# Side-chain substitutions in a minibinder against a tRNA methyltransferase domain

The starting design was a three-helix, 69-residue minibinder set against a tRNA (guanine-N(1)-)-methyltransferase C-terminal domain-containing protein from Candidatus Cloacimonadota.

Target: MKNNIYLGLVHYPIYNKYHEVVKTSITNLDLHDISRSCLTFGLKKYYVIHPLESMKNLIDKIGGFWQSDVARKYNQDRVDALEIMQHSYSIENAIKQIENQEGVIPIVITTTAKKSENSLSFSNVSTVIPADKPILILFGTGNGLHEGVINSSDYVLEPISGAGKYNHLSVRSAVAIILDRLTSIE

Starting binder: QLFTREEVEALIDELYEARDAFRANPSSETFNAVGDAFDRVFSVAEYVDEESFELIEDALDEIYKEFNQ

Here is the predicted structure of the unmutated complex.
């Protein structure tokens, strides 16, 4: 795949298990594992999308800790991975930053565990999206992306199919699988 | 909600203990323990009251400044 790919992990607006719109917590496991997956598969940036200034400040401290000279001395591999991570206040701000960097608005793809006849298949991403368009892939936390986010995206990606009825992958696992499927299809 | 002040203080103490262990014996292992503890304190920040959130911010800021000097 030749497209420049960006990832957004959305912490708001998100459904909880009661179908209420909430902000979700940012976890250290997500920050590290998603950054490592993004770097592994050649993504340009991982946006941690959370609206609160207090969360921006904490994310910046984590970034600064892992970008320190001490971190470079003792764990350069993790330093490299976390350089891909950046806070964004909203999906719209992430889109704007991508447009500024790429010169064109990205194609927005949302992910979901729900099956739909109108889903974009993994194999068709490179077929329907011109190679010179950047792609922003949005993942949800909690119980999934708010419907407004899905409805405003350009495409909804087909869900990951398992061998049975169990469908409760962590977002970190879903990211790794989807990125491999998208970047390995040529 | 759902970490008490005592639970927050315990996580912060673990962070300072990891930092002290790194100071005493600098290595990738002791550095990674600081990083892991730093990240655990961060991960509870949205589940605590405002006073505990301020304790978290102060502790993370102290460690951040130490490692960025």
């Amino acid at each position: 795949m030749k497209n420049n790919i960006y990832l957004g992990l959305v912490h708001y607006p998100i459904y909880n298990k009661y179908h209420e719109v909430v902000k979700t917590s940012i976890t250290n496991l997500d920050l590290h594992d998603i950054s490592r997956s993004c770097l592994t598969f050649g993504l340009k940036k991982y946006y941690v999308i959370h609206p609160l200034e207090s969360m921006k400040n904490l994310i910046d401290k984590i970034g600064g800790f892992w970008q320190s000279d001490v971190a470079r001395k003792y764990n350069q591999d993790r330093v490299d991975a976390l350089e891909i991570m950046q806070h964004s206040y909203s999906i719209e701000n992430a889109i704007k930053q991508i447009e500024n960097q790429e010169g064109v608005i990205p194609i927005v793809i949302t992910t979901t565990a729900k099956k739909s006849e109108n889903s974009l298949s993994f194999s068709n991403v490179s077929t329907v999206i011109p190679a010179d368009k950047p792609i922003l892939i949005l993942f949800g936390t909690g119980n999934g992306l708010h419907e407004g986010v899905i409805n405003s995206s350009d495409y909804v990606l087909e869900p990951i199919s398992g061998a049975g009825k169990y469908n409760h992958l962590s977002v970190r696992s879903a990211v790794a699988i989807i990125l491999d499927r998208l970047t390995s299809i040529e | 909600q759902l970490f008490t002040r005592e639970e927050v203080e315990a996580l912060i103490d673990e962070l300072y203990e990891a930092r002290d262990a790194f100071r005493a014996n600098p290595s990738s292992e002791t550095f990674n323990a600081v990083g892991d503890a730093f990240d655990r304190v961060f991960s509870v920040a949205e589940y605590v009251d405002e006073e505990s959130f301020e304790l978290i911010e102060d502790a993370l800021d102290e460690i951040y400044k130490e490692f960025n000097q």

Helix 2 of the binder ran along a largely helical surface. Its F31 lay against target F65, W66, V70, A71 and Y74, and its F42 against target I26, L31, L58, I59 and I62. Between them, binder F38 covered target K61, I62 and F65, while binder D39 hydrogen-bonded to target H32. Helix 1 contributed F22, the loop after helix 2 reached target S25, and helix 3 flanked the site.

All structures and outcomes here were computed, and none was checked by experiment. Each step was compared with the template, meaning the best design up to that point. Residues belong to the binder unless marked as the target's.

## 1. F31I and F38Y

This pair was predicted to be severely damaging. The variant could not be placed reliably on the target, so its contacts were unknown. Isoleucine probably could not replace the broad F31 ring against target F65, W66 and Y74, although the hydroxyl added at position 38 might also have mattered.

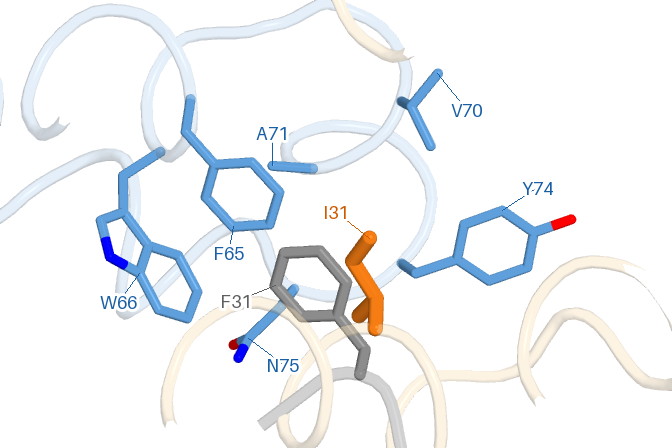
F31I near target F65, W66 and Y74, with the old side chain gray, the new one orange and target residues blue. Here and below, any dashes link polar atoms that lie close in one sampled model; the text goes by what most predictions agree on, which may be fewer bonds.

## 2. D39K and E57K

The prediction for these two charge reversals was strongly damaging, with no dependable binding arrangement. D39 had hydrogen-bonded to target H32, and lysine cannot accept such a bond. E57 had only grazed target L58 and K61, but a lysine there might have been repelled by the latter.

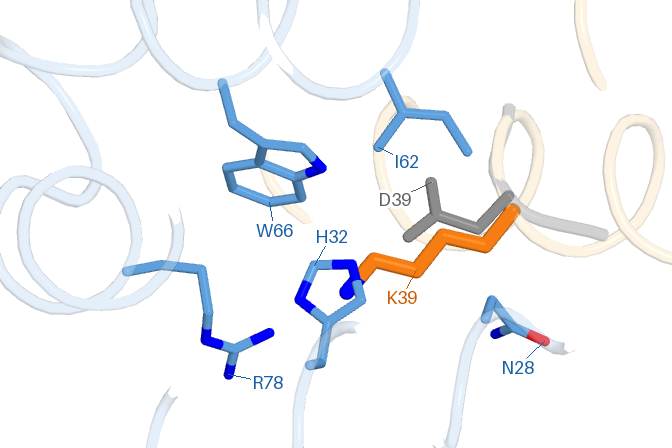
D39K, laid onto the template's pose, near target N28, H32 and R78.

## 3. S28Q and F42M

Together, S28Q and F42M were predicted to be damaging. Q28 rested against target Y74 and N75 but lacked the serine's hydrogen bond to the Y74 backbone. M42 kept target L58 and I62 and reached K61, while losing I26, L31 and I59. The flexible chain seemingly filled this hydrophobic patch less well than a ring.

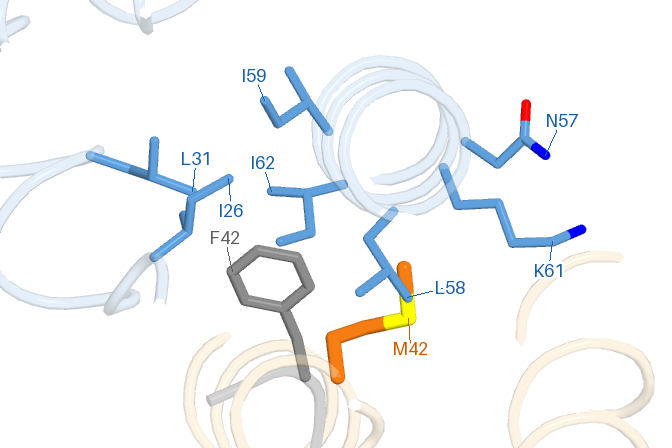
F42M among target I26, L31, L58, I59 and I62.

## 4. E57D and F67Y

These conservative substitutions were predicted to be tolerated, leaving the ranking about level. Y67 preserved the ring's contacts with target F65 and V70, and D57 formed a salt bridge with target K61. Elsewhere, E46 lost its bond to the target S25 backbone. With no net gain, the template stayed.

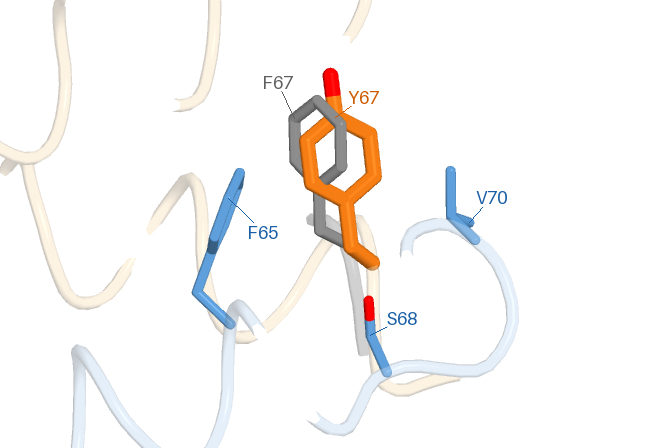
F67Y beside target F65, S68 and V70.

## 5. F31V and G35A

Combining F31V with G35A was predicted to be highly damaging. Valine retained only target Y74 from the cluster that F31 had covered. The new A35 methyl met target F65 and W66, and N32 and D36 picked up target R78, but these additions apparently could not repay the missing ring.

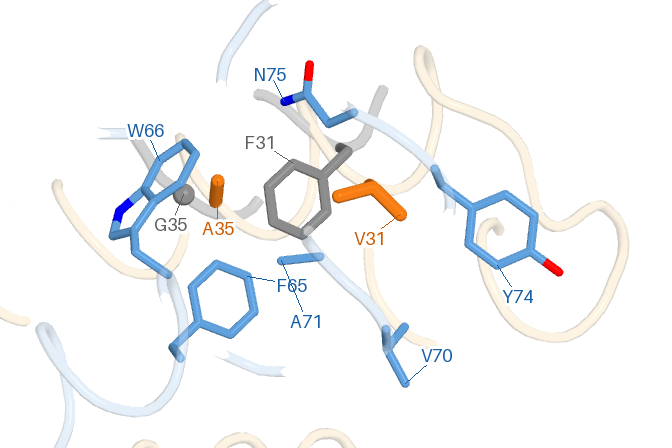
F31V and G35A near target F65, W66, V70 and Y74.

## 6. P26Y and G35A

P26Y with G35A was predicted to be advantageous, and the variant became the template. Y26, like the proline, hardly met target Y74. A35 again sat against target F65 and W66, which glycine had only brushed. Alanine also favors helices, making it the likelier contributor, though it was not tested alone. Its presence here suggested that F31V had caused the loss in step 5.

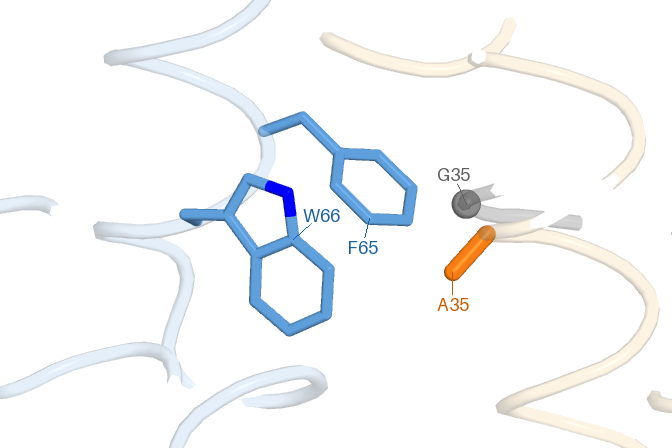
G35A facing target F65 and W66.

## 7. F38W and F53Y

Enlarging both rings was predicted to be tolerated, without improving on the template. W38 touched the same target K61, I62 and F65 as phenylalanine, so the extra bulk found no new partner. Y53 held only loosely to target S54 and L58, at little apparent cost.

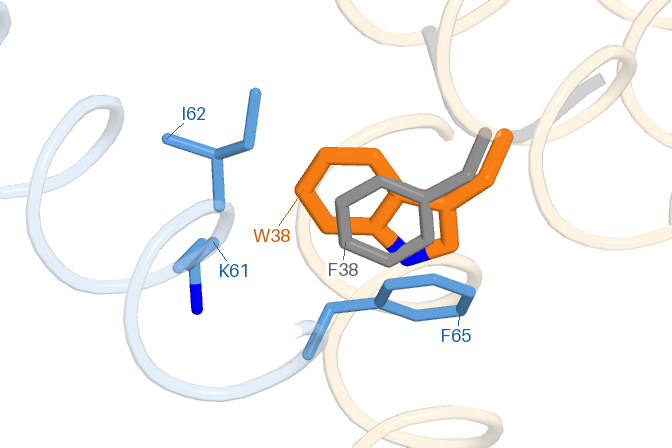
F38W beside target K61, I62 and F65.

## 8. F38Y and E46D

The modelling rated F38Y with E46D as tolerated but no better, so neither was kept. Y38 stayed against target I62 and F65 and hydrogen-bonded to the K61 backbone. The shorter D46 bonded to target S25 but lost M55 and the I26 backbone. Tyrosine's acceptability here pointed to F31I as the main problem in step 1.

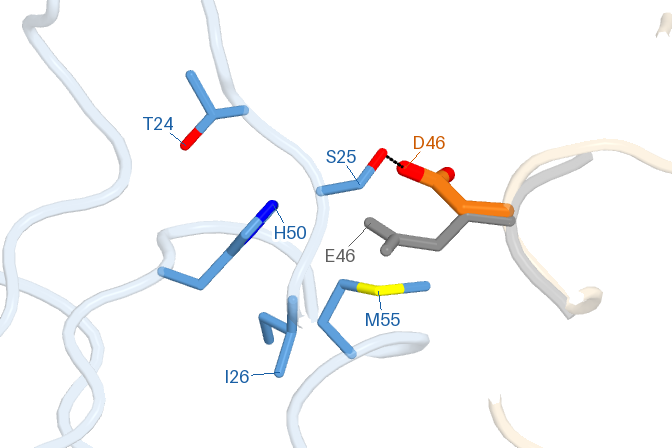
E46D near target S25, I26, H50 and M55.

## 9. F22I and N68T

These two β-branched replacements were predicted to be damaging. I22 lost target Y74 and scarcely reached V70, while T68 gave up the contact with target S68. The hydrogen bonds from S28 and N32 to target Y74 and N75 also disappeared, hinting that the F22 ring had steadied that end of the interface.

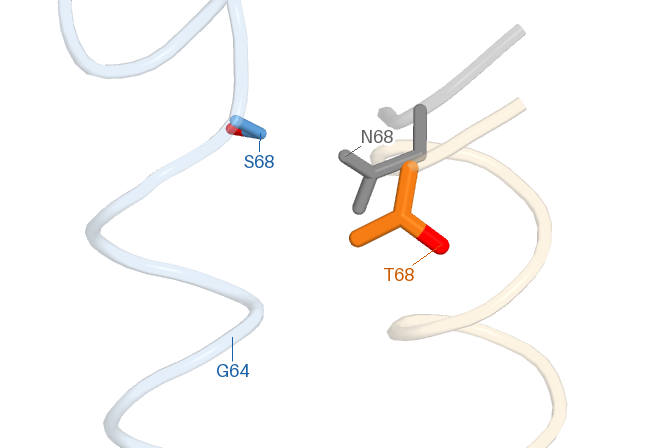
N68T near target G64 and S68.

## 10. F42V and N68Q

A damaging effect was predicted for F42V with N68Q. V42 touched target N28, L58 and I62 but no longer reached I26 or L31, and Q68 only skimmed target S68. D39 also lost its bond to target H32. As in step 3, replacing the ring at position 42 left part of the hydrophobic patch uncovered, a plausible cause.

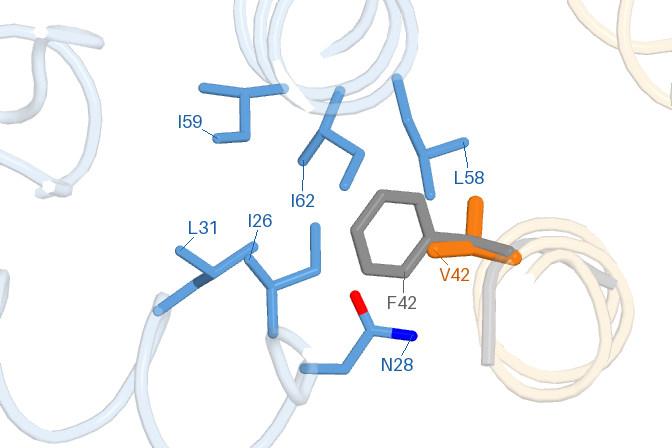
F42V among target I26, N28, L31, L58 and I62.

## 11. F31Y and N68F

This combination was predicted to be very damaging, and no trustworthy complex emerged. F31 had been surrounded by target F65, W66, V70, A71, Y74 and N75, possibly leaving no room for a hydroxyl. However, a bulky ring in place of N68, next to target S68, could also have been responsible.

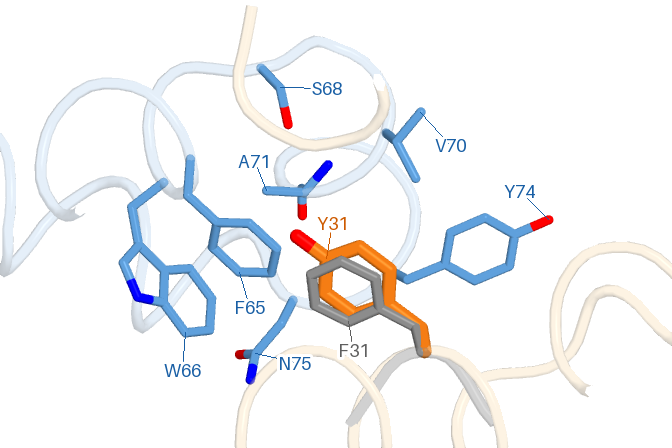
F31Y, laid onto the template's pose, near target F65, W66, A71 and Y74.

## 12. A35N and E57A

A35N and E57A were predicted to be severely damaging, leaving the binder's position uncertain. The A35 methyl had nestled against target F65 and W66, where a larger, polar amide would probably fit poorly. E57A also removed an acid that had lain against target K61, and the two effects could not be separated.

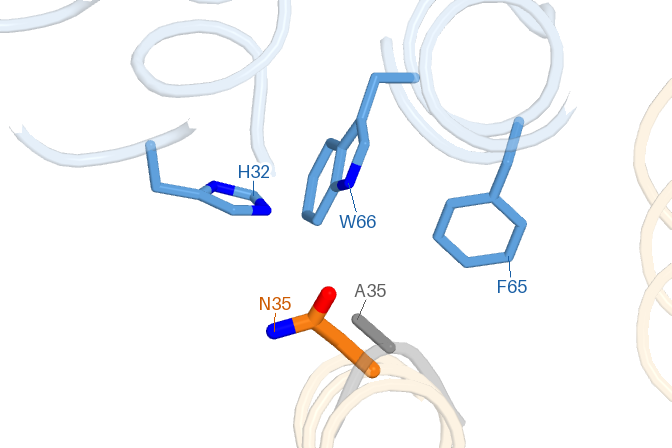
A35N near target H32, F65 and W66.

## 13. Y26P and F38T

Restoring proline while introducing F38T was predicted to be advantageous, and this became the template. Position 26 remained marginal to target Y74. T38 gave up target K61 and F65 and only grazed I62, yet F42 gained target M55 and I59, and E46 bonded to target H50. The smaller side chain may have let that end settle more closely, though the reversion could have contributed.

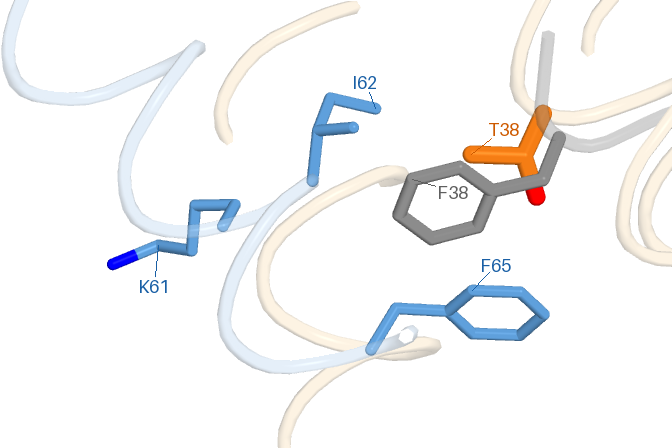
F38T near target K61, I62 and F65.

## 14. D39L and E57W

Replacing both acids with hydrophobic residues was predicted to be strongly damaging. L39 touched target N28, H32 and I62, and W57 spread over target N57, L58 and K61. But the hydrogen bond to target H32 was gone, as was the one from E46 to the target I26 backbone. Added nonpolar contact seemed a poor trade for these polar links.

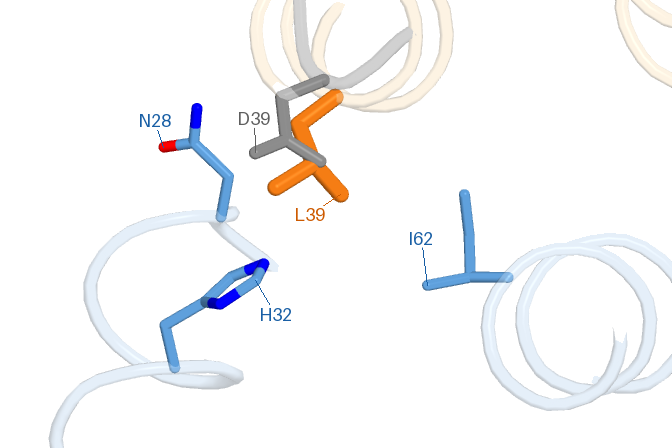
D39L beside target N28, H32 and I62.

## 15. S27V and F53H

For S27V with F53H, the prediction was heavily damaging. V27 was as peripheral to target Y74 as serine had been. The more polar H53 lost target S54 and made little contact with L58. F42 also let go of target M55 and I59, and E46 of target H50. Since tyrosine had been tolerated at position 53 despite loose contact, the contacts did not fully explain this drop.

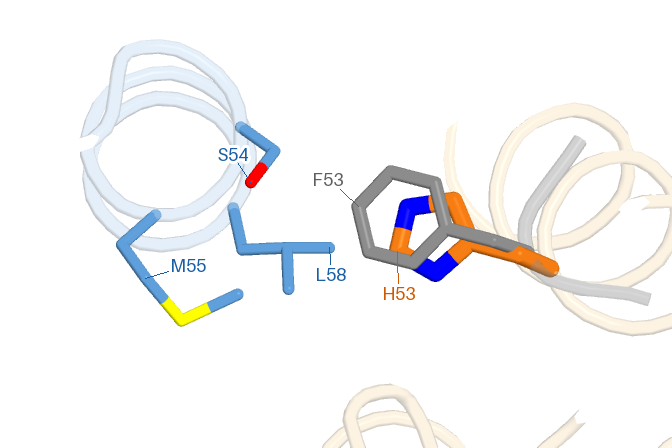
F53H near target S54, M55 and L58.

## 16. F22L and F67I

Swapping these rings for aliphatic chains was predicted to be highly damaging. I67 kept target F65 and V70 and added S68, but L22 lost target Y74 and only brushed V70. S28 lost its bond to the target Y74 backbone, echoing step 9, and D39 traded its bond to target H32 for one to N28. The repeated pattern implicated position 22 without isolating it.

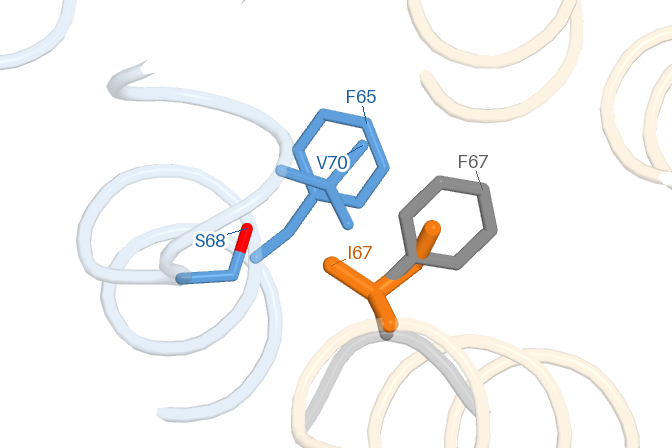
F67I beside target F65, S68 and V70.

## 17. D61R and I63Y

D61R alongside I63Y was predicted to be severely damaging, with no credible placement on the target. D61 had formed a salt bridge with target K61, which arginine would be expected to repel. I63 had rested against target F65, where tyrosine might have crowded the neighboring side chains.

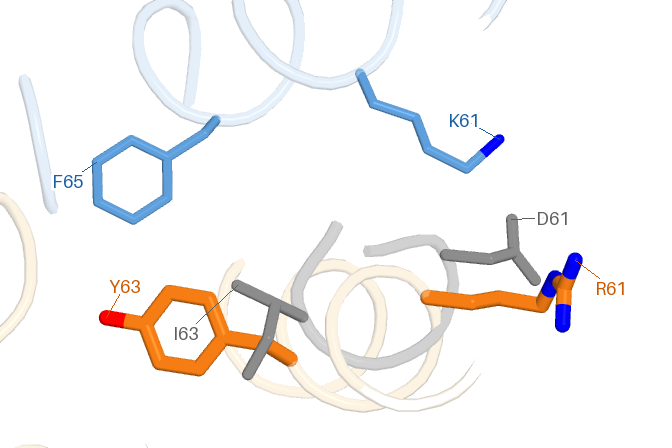
D61R and I63Y near target K61 and F65.

## The resulting design and the target's preferences

The best design came from step 13: QLFTREEVEALIDELYEARDAFRANPSSETFNAVADATDRVFSVAEYVDEESFELIEDALDEIYKEFNQ

With position 26 back to proline, it differed from the start only by G35A and F38T. It ranked far above the start, and its interface was predicted with confidence.

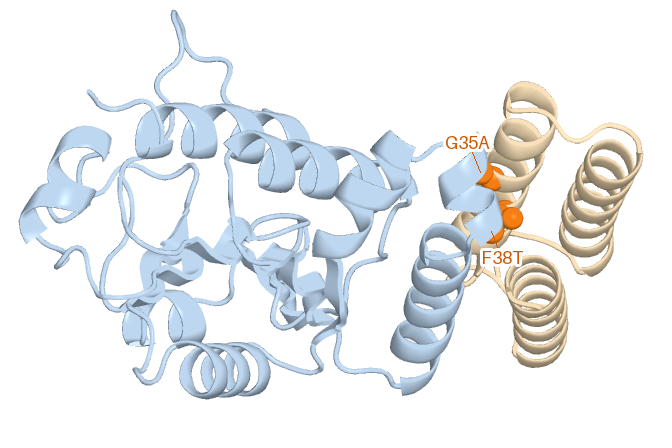
The whole final complex, with the target pale blue, the binder pale orange and the side chains changed from the start as orange spheres.

Because substitutions came in pairs, preferences at single positions remain inferences. The predictions favor two phenylalanine anchors on helix 2: F31 against target F65, W66, V70, A71 and Y74, and F42 in the patch formed by target I26, L31, M55, L58, I59 and I62. Every variant that replaced either ranked lower, as did both that replaced the supporting ring of F22.

Between the anchors, the modelling favors small residues, with alanine at 35 against target F65 and W66, and threonine at 38. Large rings were tolerated at 38 but appeared dispensable. Along helix 3, phenylalanine or tyrosine suited positions 53 and 67, while I63 covered target F65.

The favored polar contacts are D39 to target H32, E46 and Y47 to target S25, D61 to target K61, and S28, N32 and N68 to target Y74, N75 and G64, respectively. The predictions argue against shrinking the anchors, placing a larger polar residue at 35, replacing D39, or bringing positive charge close to target K61.